# Editing a helical minibinder against a DjlA-type co-chaperone domain

The target, a co-chaperone DjlA N-terminal domain-containing protein from Pseudochryseolinea flava (possibly just one domain of it): MSIVMDLMKIFKTDTEGIRRSHVKNLVTVAMADGEVDRDEWSLLVTIAKRLGVSEDEITTIRNNPDGVQFVPPKKYEDRVQQLQDLVSVMTIDSLINLRELELCKKISLRLDILPQMVDEILERNFSRT

The starting binder, 89 residues long: ESLEELEEFFDELLERFIEAFKDNLKEFKMVFGRYSRKLKGASPESFKEIFKKFVKEMKEMFKYFLKRMKARFNLLKAVKKAIKEARKQ

This is the structural model for those sequences.
């Protein structure tokens, strides 16, 4: 009984947690190889500002990522948008880093999206010119 | 806590289960479409390799799908059992 009641509480929407979780995932992808590409960082900041996450908060997350809980959006379309943002950061210079690709696929599973959808998004992004 | 709250929670979980099923079917459809295009454009020499990769990807996608649906179904069962127990009181 109490386990079910605990699950009921977990299903509440946490809008701020969703935003912070997405910014953490963006930082994780951008820092996958230890170096922060200037173009990746600029895109990440642009996305985060659209979400209402300040540059100071982005820096805090970068400095302590383990303090940010993973919180996926409820709606599928919002989860797909997060994945598209991650892939956009990964592919900003039109190159695919294998470590970043593996991270995007791991994050997709946590977002309840098949990892093969990362490949779909990549094909669409590279075929658009 | 209350029987009404449990019943409403079950209905929400069932709705989410149906939506997740539909979302995964859309993903299956997109991936199948991609491989269909690759197979149609394939040379006779590359056709077998592309088909092997399609079968491998299909098996992986189905594995993830089943795992997710089973987890959601088990949660539905647990809530249904809790409702049954609450009705006995």
């Amino acid at each position: 009984m109490s386990i079910v009641m605990d699950l009921m509480k977990i299903f509440k929407t946490d809008t701020e947690g969703i935003r912070r979780s997405h910014v953490k995932n963006l930082v994780t992808v951008a820092m996958a190889d230890g170096e922060v590409d200037r173009d990746e960082w600029s895109l990440l900041v642009t996305i985060a500002k659209r979400l209402g996450v300040s540059e100071d908060e982005i820096t805090t997350i970068r400095n302590n990522p383990d303090g940010v809980q993973f919180v996926p959006p409820k709606k599928y379309e919002d989860r797909v948008q997060q994945l598209q943002d991650l892939v956009s950061v990964m592919t900003i210079d039109s190159l695919i880093n294998l470590r970043e690709l593996e991270l995007c696929k791991k994050i997709s599973l946590r977002l309840d999206i098949l990892p093969q959808m990362v490949d779909e998004i990549l094909e669409r992004n590279f075929s658009r010119t | 806590e209350s029987l009404e709250e449990l019943e409403e929670f079950f209905d929400e979980l069932l709705e989410r289960f149906i939506e997740a099923f539909k979302d995964n079917l859309k993903e299956f459809k997109m991936v199948f479409g991609r491989y269909s295009r690759k197979l149609k454009g394939a040379s006779p020499e590359s056709f077998k390799e592309i088909f092997k990769k399609f079968v491998k990807e299909m098996k992986e996608m189905f594995k993830y799908f089943l795992k997710r649906m089973k987890a959601r179904f088990n949660l539905l069962k647990a809530v249904k059992k809790a409702i049954k127990e609450a009705r006995k009181q």

The binder laid two helices across a long site. At one end, the target offered a hydrophobic patch of Val4, Leu7, Met8 and Phe11. The middle held its Tyr76 and a loop of Asp112, Ile113 and Leu114, followed by a helix carrying the acidic Asp119, Glu120 and Glu123.

Every structure and binding effect here was computed by a predictive model, and none was measured. A script picked the edits and applied them to the best design so far, called the template. Edited residues belong to the binder, and the partners named for them belong to the target.

## The middle of the binder's first helix

The first design was Asp23Arg+Met30Arg. Asp23 had rested against target Tyr76, and Met30 against Met117 and Glu120. Predicted affinity fell steeply, and the model could not place the binder with confidence. Reversing a charge beside Tyr76, or putting one against the nonpolar Met117, could each have been responsible.

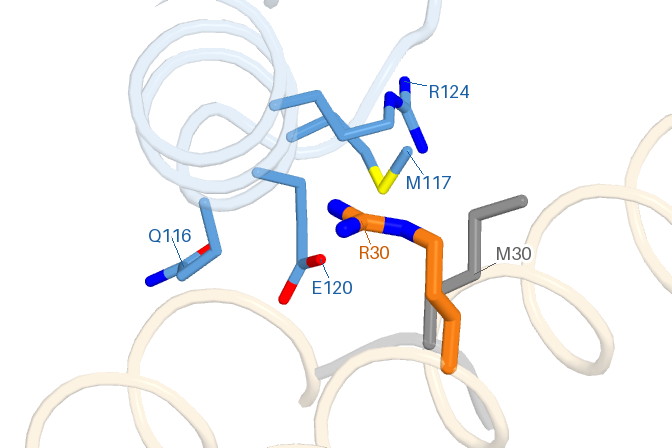
Met30Arg laid onto the template's pose near target Met117 and Glu120, with the old side chain gray, the new one orange and target residues blue. Dashes in these pictures mark polar contacts in a single prediction; the description keeps to bonds found in a majority of the models.

In Ala20Ser+Asn24His, the alanine had no stable partner and the asparagine only grazed target Leu114. These edits were expected to improve binding, and the design became the template. Both new side chains hydrogen-bonded to Asp112, and His24 also lay against Asp112 and Leu114. Supplying donors to that carboxylate probably outweighed a few contacts lost elsewhere, though neither edit was tested alone.

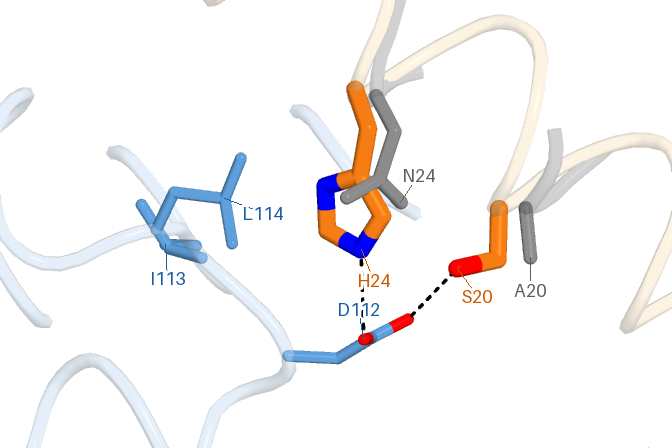
Asn24His and Ala20Ser beside target Asp112, Ile113 and Leu114.

## The binder's N-terminus and second helix

Next came Glu1Lys+Glu12Asp. In the template, Glu1 held no lasting contact and Glu12 just brushed target Phe11. This form was predicted to perform on a par with the template, which stayed. Lys1 skimmed Met5, while Asp12 skimmed Phe11 and Lys74, presumably too lightly to matter.

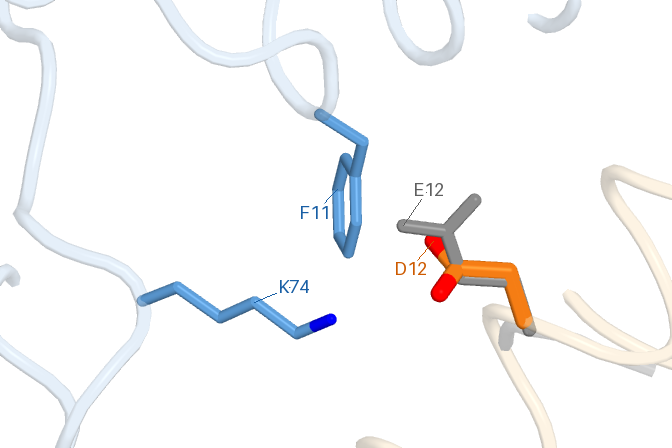
Glu12Asp near target Phe11 and Lys74.

Lys63Arg+Arg72Lys exchanged basic residues on the second helix, where Lys63 had no regular partner and Arg72 formed a salt bridge with target Asp112. The model had the target bound better than by the template, so both edits were kept. Lys72 preserved the bridge, and Arg63 still found no partner. Elsewhere, binder Glu12 gained a bridge to Lys74 while binder Lys38 lost one to Glu123. The contacts did not explain the gain.

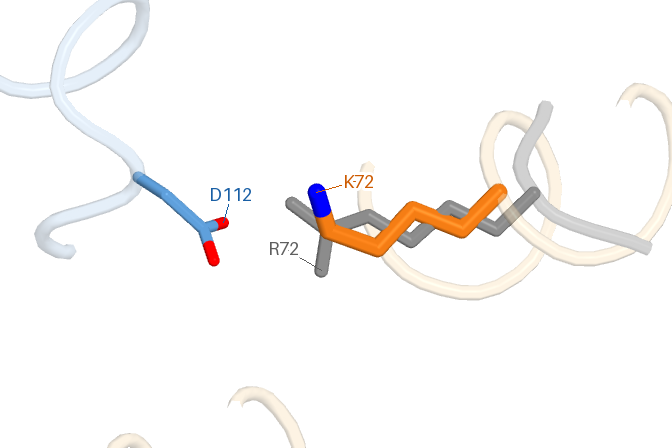
Arg72Lys beside target Asp112.

Glu5Asp+Met61Arg changed a glutamate that scarcely reached target Met8 and a methionine that sat against Leu114 and Gln116. Computed affinity declined sharply, leaving no reliable pose. Met61Arg was the likelier cause, since a charged guanidinium group is a poor cover for a leucine, but the pair was not separated.

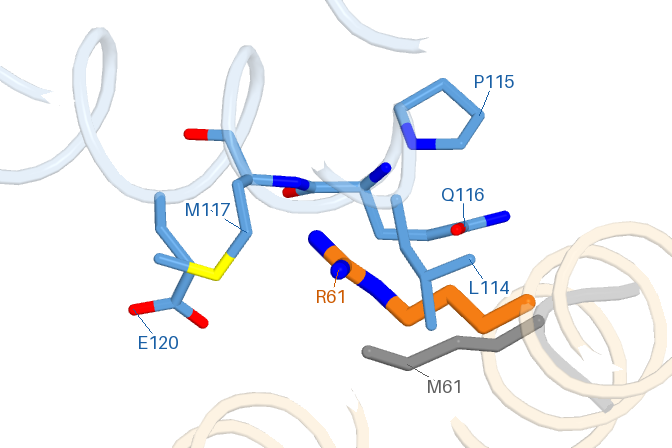
Met61Arg laid onto the template's pose near target Leu114, Pro115 and Gln116.

## Around the target's Tyr76 and Gln116

In Glu27Arg+Leu75Val, the glutamate had hydrogen-bonded to target Tyr76 and the Leu114 backbone while nestling among Tyr76, Ile113, Leu114 and Met117. Leu75 had leaned on Leu7. The edits were expected to weaken binding severely, and no trustworthy complex emerged. Arginine is longer than glutamate and its side chain donates hydrogen bonds instead of accepting them, so it probably could not fill the same niche.

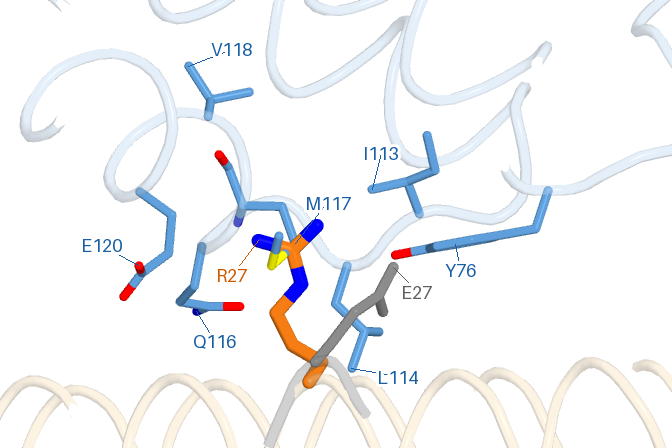
Glu27Arg laid onto the template's pose among target Tyr76, Ile113, Leu114 and Met117.

Glu57Arg+Arg68Tyr came next. Glu57 had sat near the like charge of target Asp119. Arg68 had bridged to Asp112, lain against Leu109 and hydrogen-bonded to that leucine's backbone. In the prediction, this form roughly matched the template and was not adopted. Arg57 met Gln116 and formed salt bridges with Glu120 and Glu123, whereas Tyr68 kept only the packing on Leu109. A gain at one position may have cancelled a loss at the other.

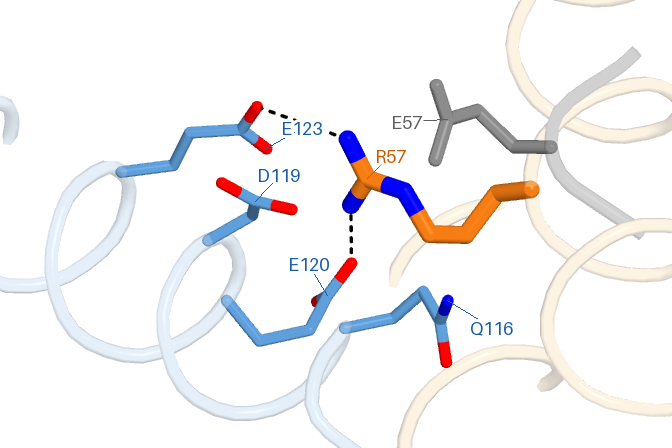
Glu57Arg near target Gln116, Asp119, Glu120 and Glu123.

## The target's Leu7 and Phe11 patch

Glu12Gln+Leu75Asn replaced the glutamate that bridged to target Lys74 and the leucine that touched Leu7. The target was predicted to be held about as well as before, so the template stood. Gln12 settled against Phe11, and Asn75 still reached Leu7. Neither the salt bridge nor a hydrophobic residue at 75 appeared essential.

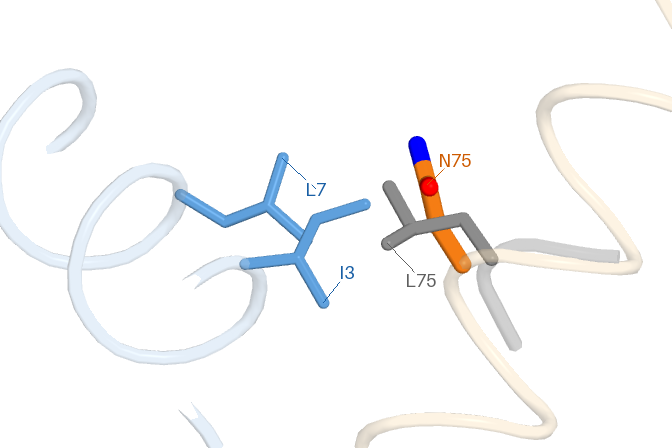
Leu75Asn beside target Ile3 and Leu7.

In Phe9Tyr+Lys38Val, the phenylalanine had covered target Val4, Leu7, Met8 and Phe11, while the lysine had only a glancing contact with Glu123. Modelled affinity held steady, and the edits were not kept. Tyr9 retained Leu7, Met8 and Phe11, and Val38 had no consistent partner. The ring evidently did much the same job with a hydroxyl attached.

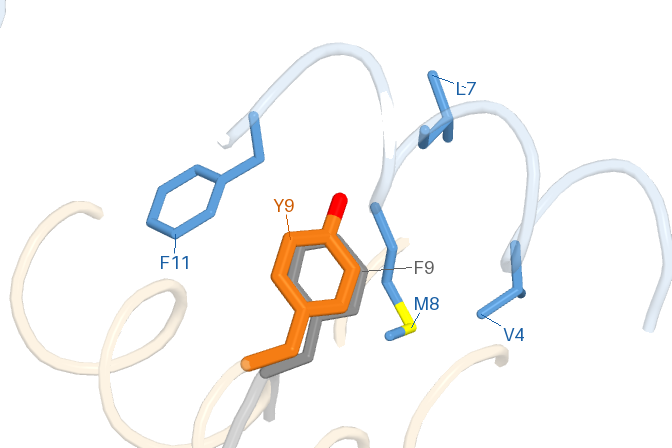
Phe9Tyr against target Val4, Leu7, Met8 and Phe11.

## The target's Asp112 loop and its flanks

Ser20Tyr+Phe65Leu altered the serine hydrogen-bonded to target Asp112 and a phenylalanine resting on Leu114. The pair was expected to weaken binding greatly. Tyr20 pressed against Asp112 without a hydrogen bond, binder His24 lost its hold on that aspartate, and Leu65 no longer reached the target consistently. The bulky ring may have crowded the polar cluster, with the lost leucine contact possibly adding to the cost.

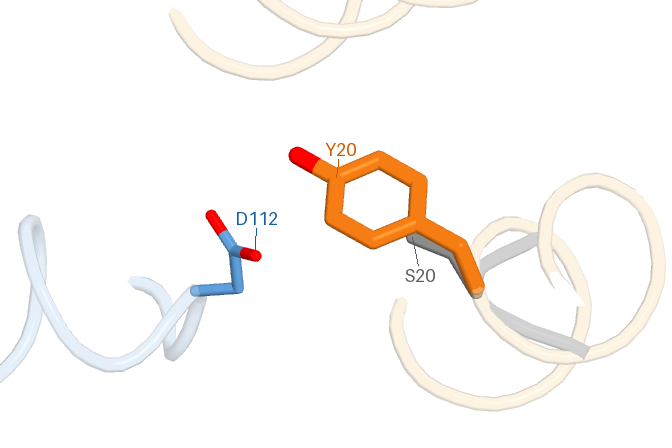
Ser20Tyr beside target Asp112.

In Val31Thr+Lys72Glu, the valine had lain against target Glu120 and the lysine had paired with Asp112. This form was computed to perform far worse than the template, with no dependable placement. Threonine is close to valine in shape, so I would suspect Glu72, which would face Asp112 with a like charge. Arginine and lysine had both formed the bridge there.

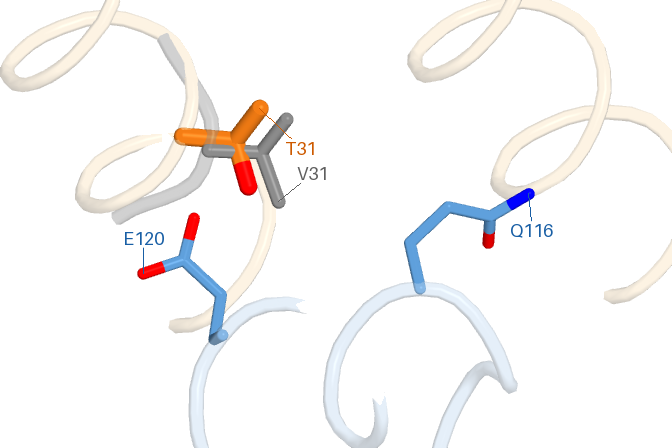
Val31Thr laid onto the template's pose near target Gln116 and Glu120.

Leu13Ile+Glu57Asn changed a leucine touching target Phe11 and the glutamate near Asp119. Predicted binding was about as good as the template's, and the template remained. Ile13 kept the Phe11 contact, and Asn57 lightly touched Gln116. Removing the like charge brought no evident benefit, suggesting that the repulsion was mild.

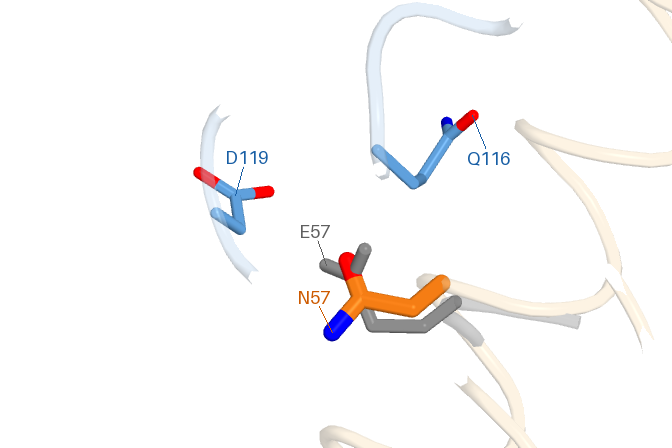
Glu57Asn near target Gln116 and Asp119.

Phe9Val+Ser20Tyr replaced the ring on the target's hydrophobic patch and, again, the serine bonded to Asp112. Predicted affinity dropped a long way. Val9 still reached Leu7, Met8 and Phe11, but Tyr20 once more made no hydrogen bond, and binder His24 again let go of Asp112. The same disruption in both Ser20Tyr designs pointed to the tyrosine, although the smaller Val9 may have contributed.

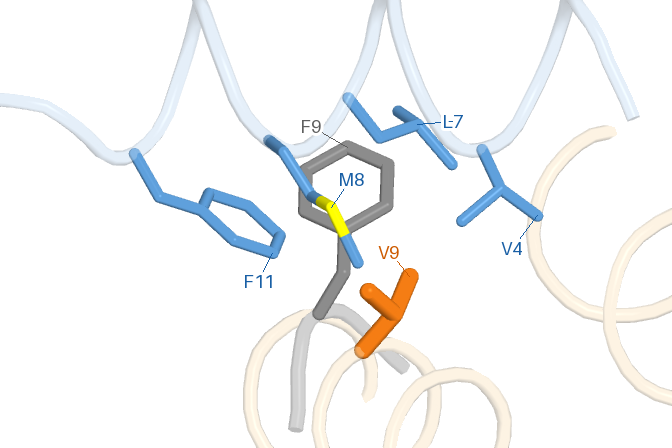
Phe9Val against target Val4, Leu7, Met8 and Phe11.

## The target's first helix and Tyr76

Glu1Pro+Ala78Ile edited two positions that had no persistent contact with the target. It was expected to improve binding and became the new template. Pro1 packed against Met1, Met5 and Met8, while Ile78 brushed Ile3, Val4 and Leu7. Binder Leu75 also gained Phe11, although binder Val79 and Ala82 lost their contacts. Extra nonpolar surface against this greasy end of the target plausibly helped, but the credit could not be divided.

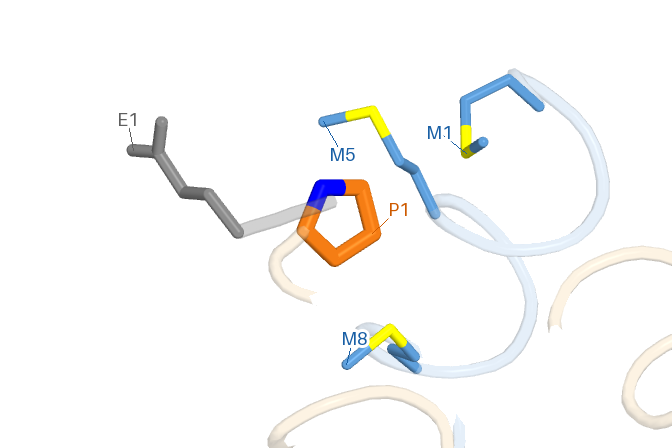
Glu1Pro beside target Met1, Met5 and Met8.

Glu27Asp+Arg34Tyr shortened the glutamate bonded to target Tyr76 and the Leu114 backbone, and replaced an arginine that touched Glu123 and bridged to Glu120. This form was predicted to bind worse than the template and was dropped. Asp27 kept the glutamate's contacts, while Tyr34 lay against Asp119, Glu120 and Glu123 with no salt bridge. Losing a positive charge on that acidic helix seemed the likelier cause, though the shorter acid may also have fitted less well.

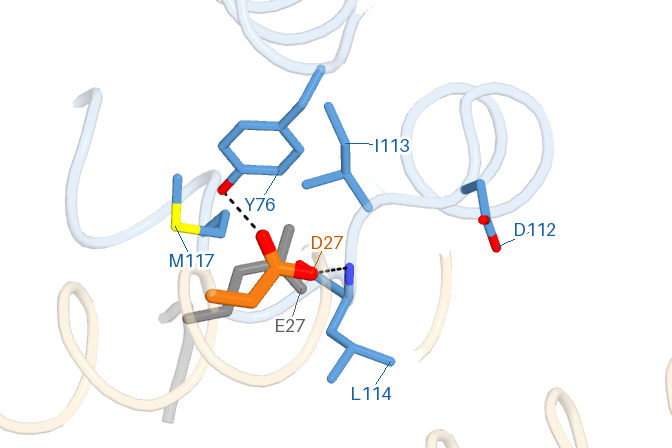
Glu27Asp among target Tyr76, Ile113, Leu114 and Met117.

Glu27Arg+Leu75Gln changed that same glutamate between target Tyr76 and Leu114, along with the leucine now touching Leu7 and Phe11. The model had the target bound far worse than by the template and settled on no credible arrangement. Both Glu27Arg designs had ended this way, whereas a polar asparagine at 75 had been tolerated, so the arginine was the main suspect.

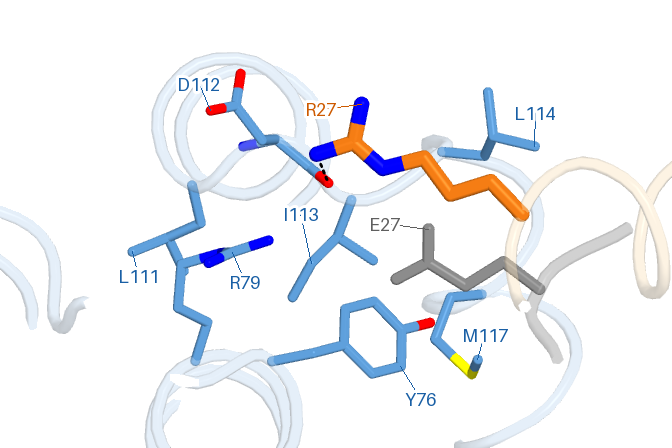
Glu27Arg laid onto the template's pose near target Tyr76, Arg79, Leu114 and Met117.

## The whole interface

The best design carried Glu1Pro+Ala20Ser+Asn24His+Lys63Arg+Arg72Lys+Ala78Ile. Its modelled interface was confident, and its predicted binding was far better than the starting binder's.

Its sequence: PSLEELEEFFDELLERFIESFKDHLKEFKMVFGRYSRKLKGASPESFKEIFKKFVKEMKEMFRYFLKRMKAKFNLLKIVKKAIKEARKQ

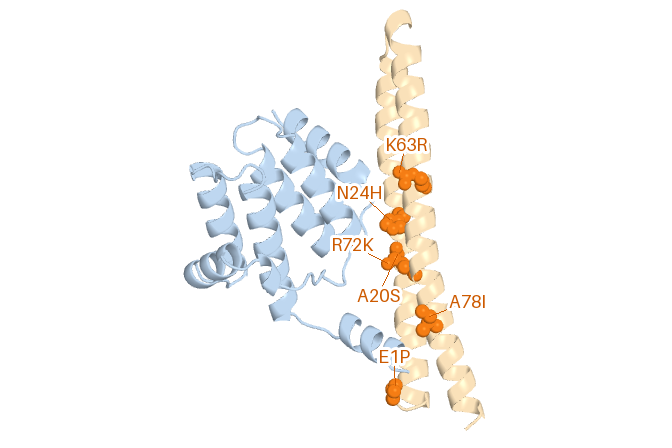
The final complex, with the target pale blue, the binder pale orange and side chains that differ from the start as orange spheres.

Since the edits came in pairs, advice on any single position is an inference. At the centre of the site, the predictions favored an acid at binder position 27, preferably glutamate, bonded to target Tyr76 and the Leu114 backbone. Around target Asp112, they favored a small donor such as serine at 20, histidine at 24 and a positive charge at 72. Binder Arg68 also bridged to Asp112, but was replaceable in a design that added Arg57.

Beside that loop, the predictions favored keeping the binder's Met30 on Met117, Met61 on Leu114 and Asp23 near Tyr76 and Arg79. They also favored its Arg34 facing the acidic Glu120.

The target's N-terminal patch looked more forgiving. It suited proline at binder position 1, an aromatic ring at 9, leucine or isoleucine at 13 and isoleucine at 78. Positions 12, 38 and 57 accepted changes with little predicted effect.

The clearest things to avoid were arginine at 27 and a bulky ring at 20. With less certainty, the predictions also argued against an acid at 72, tyrosine at 34 and arginine at 23, 30 or 61.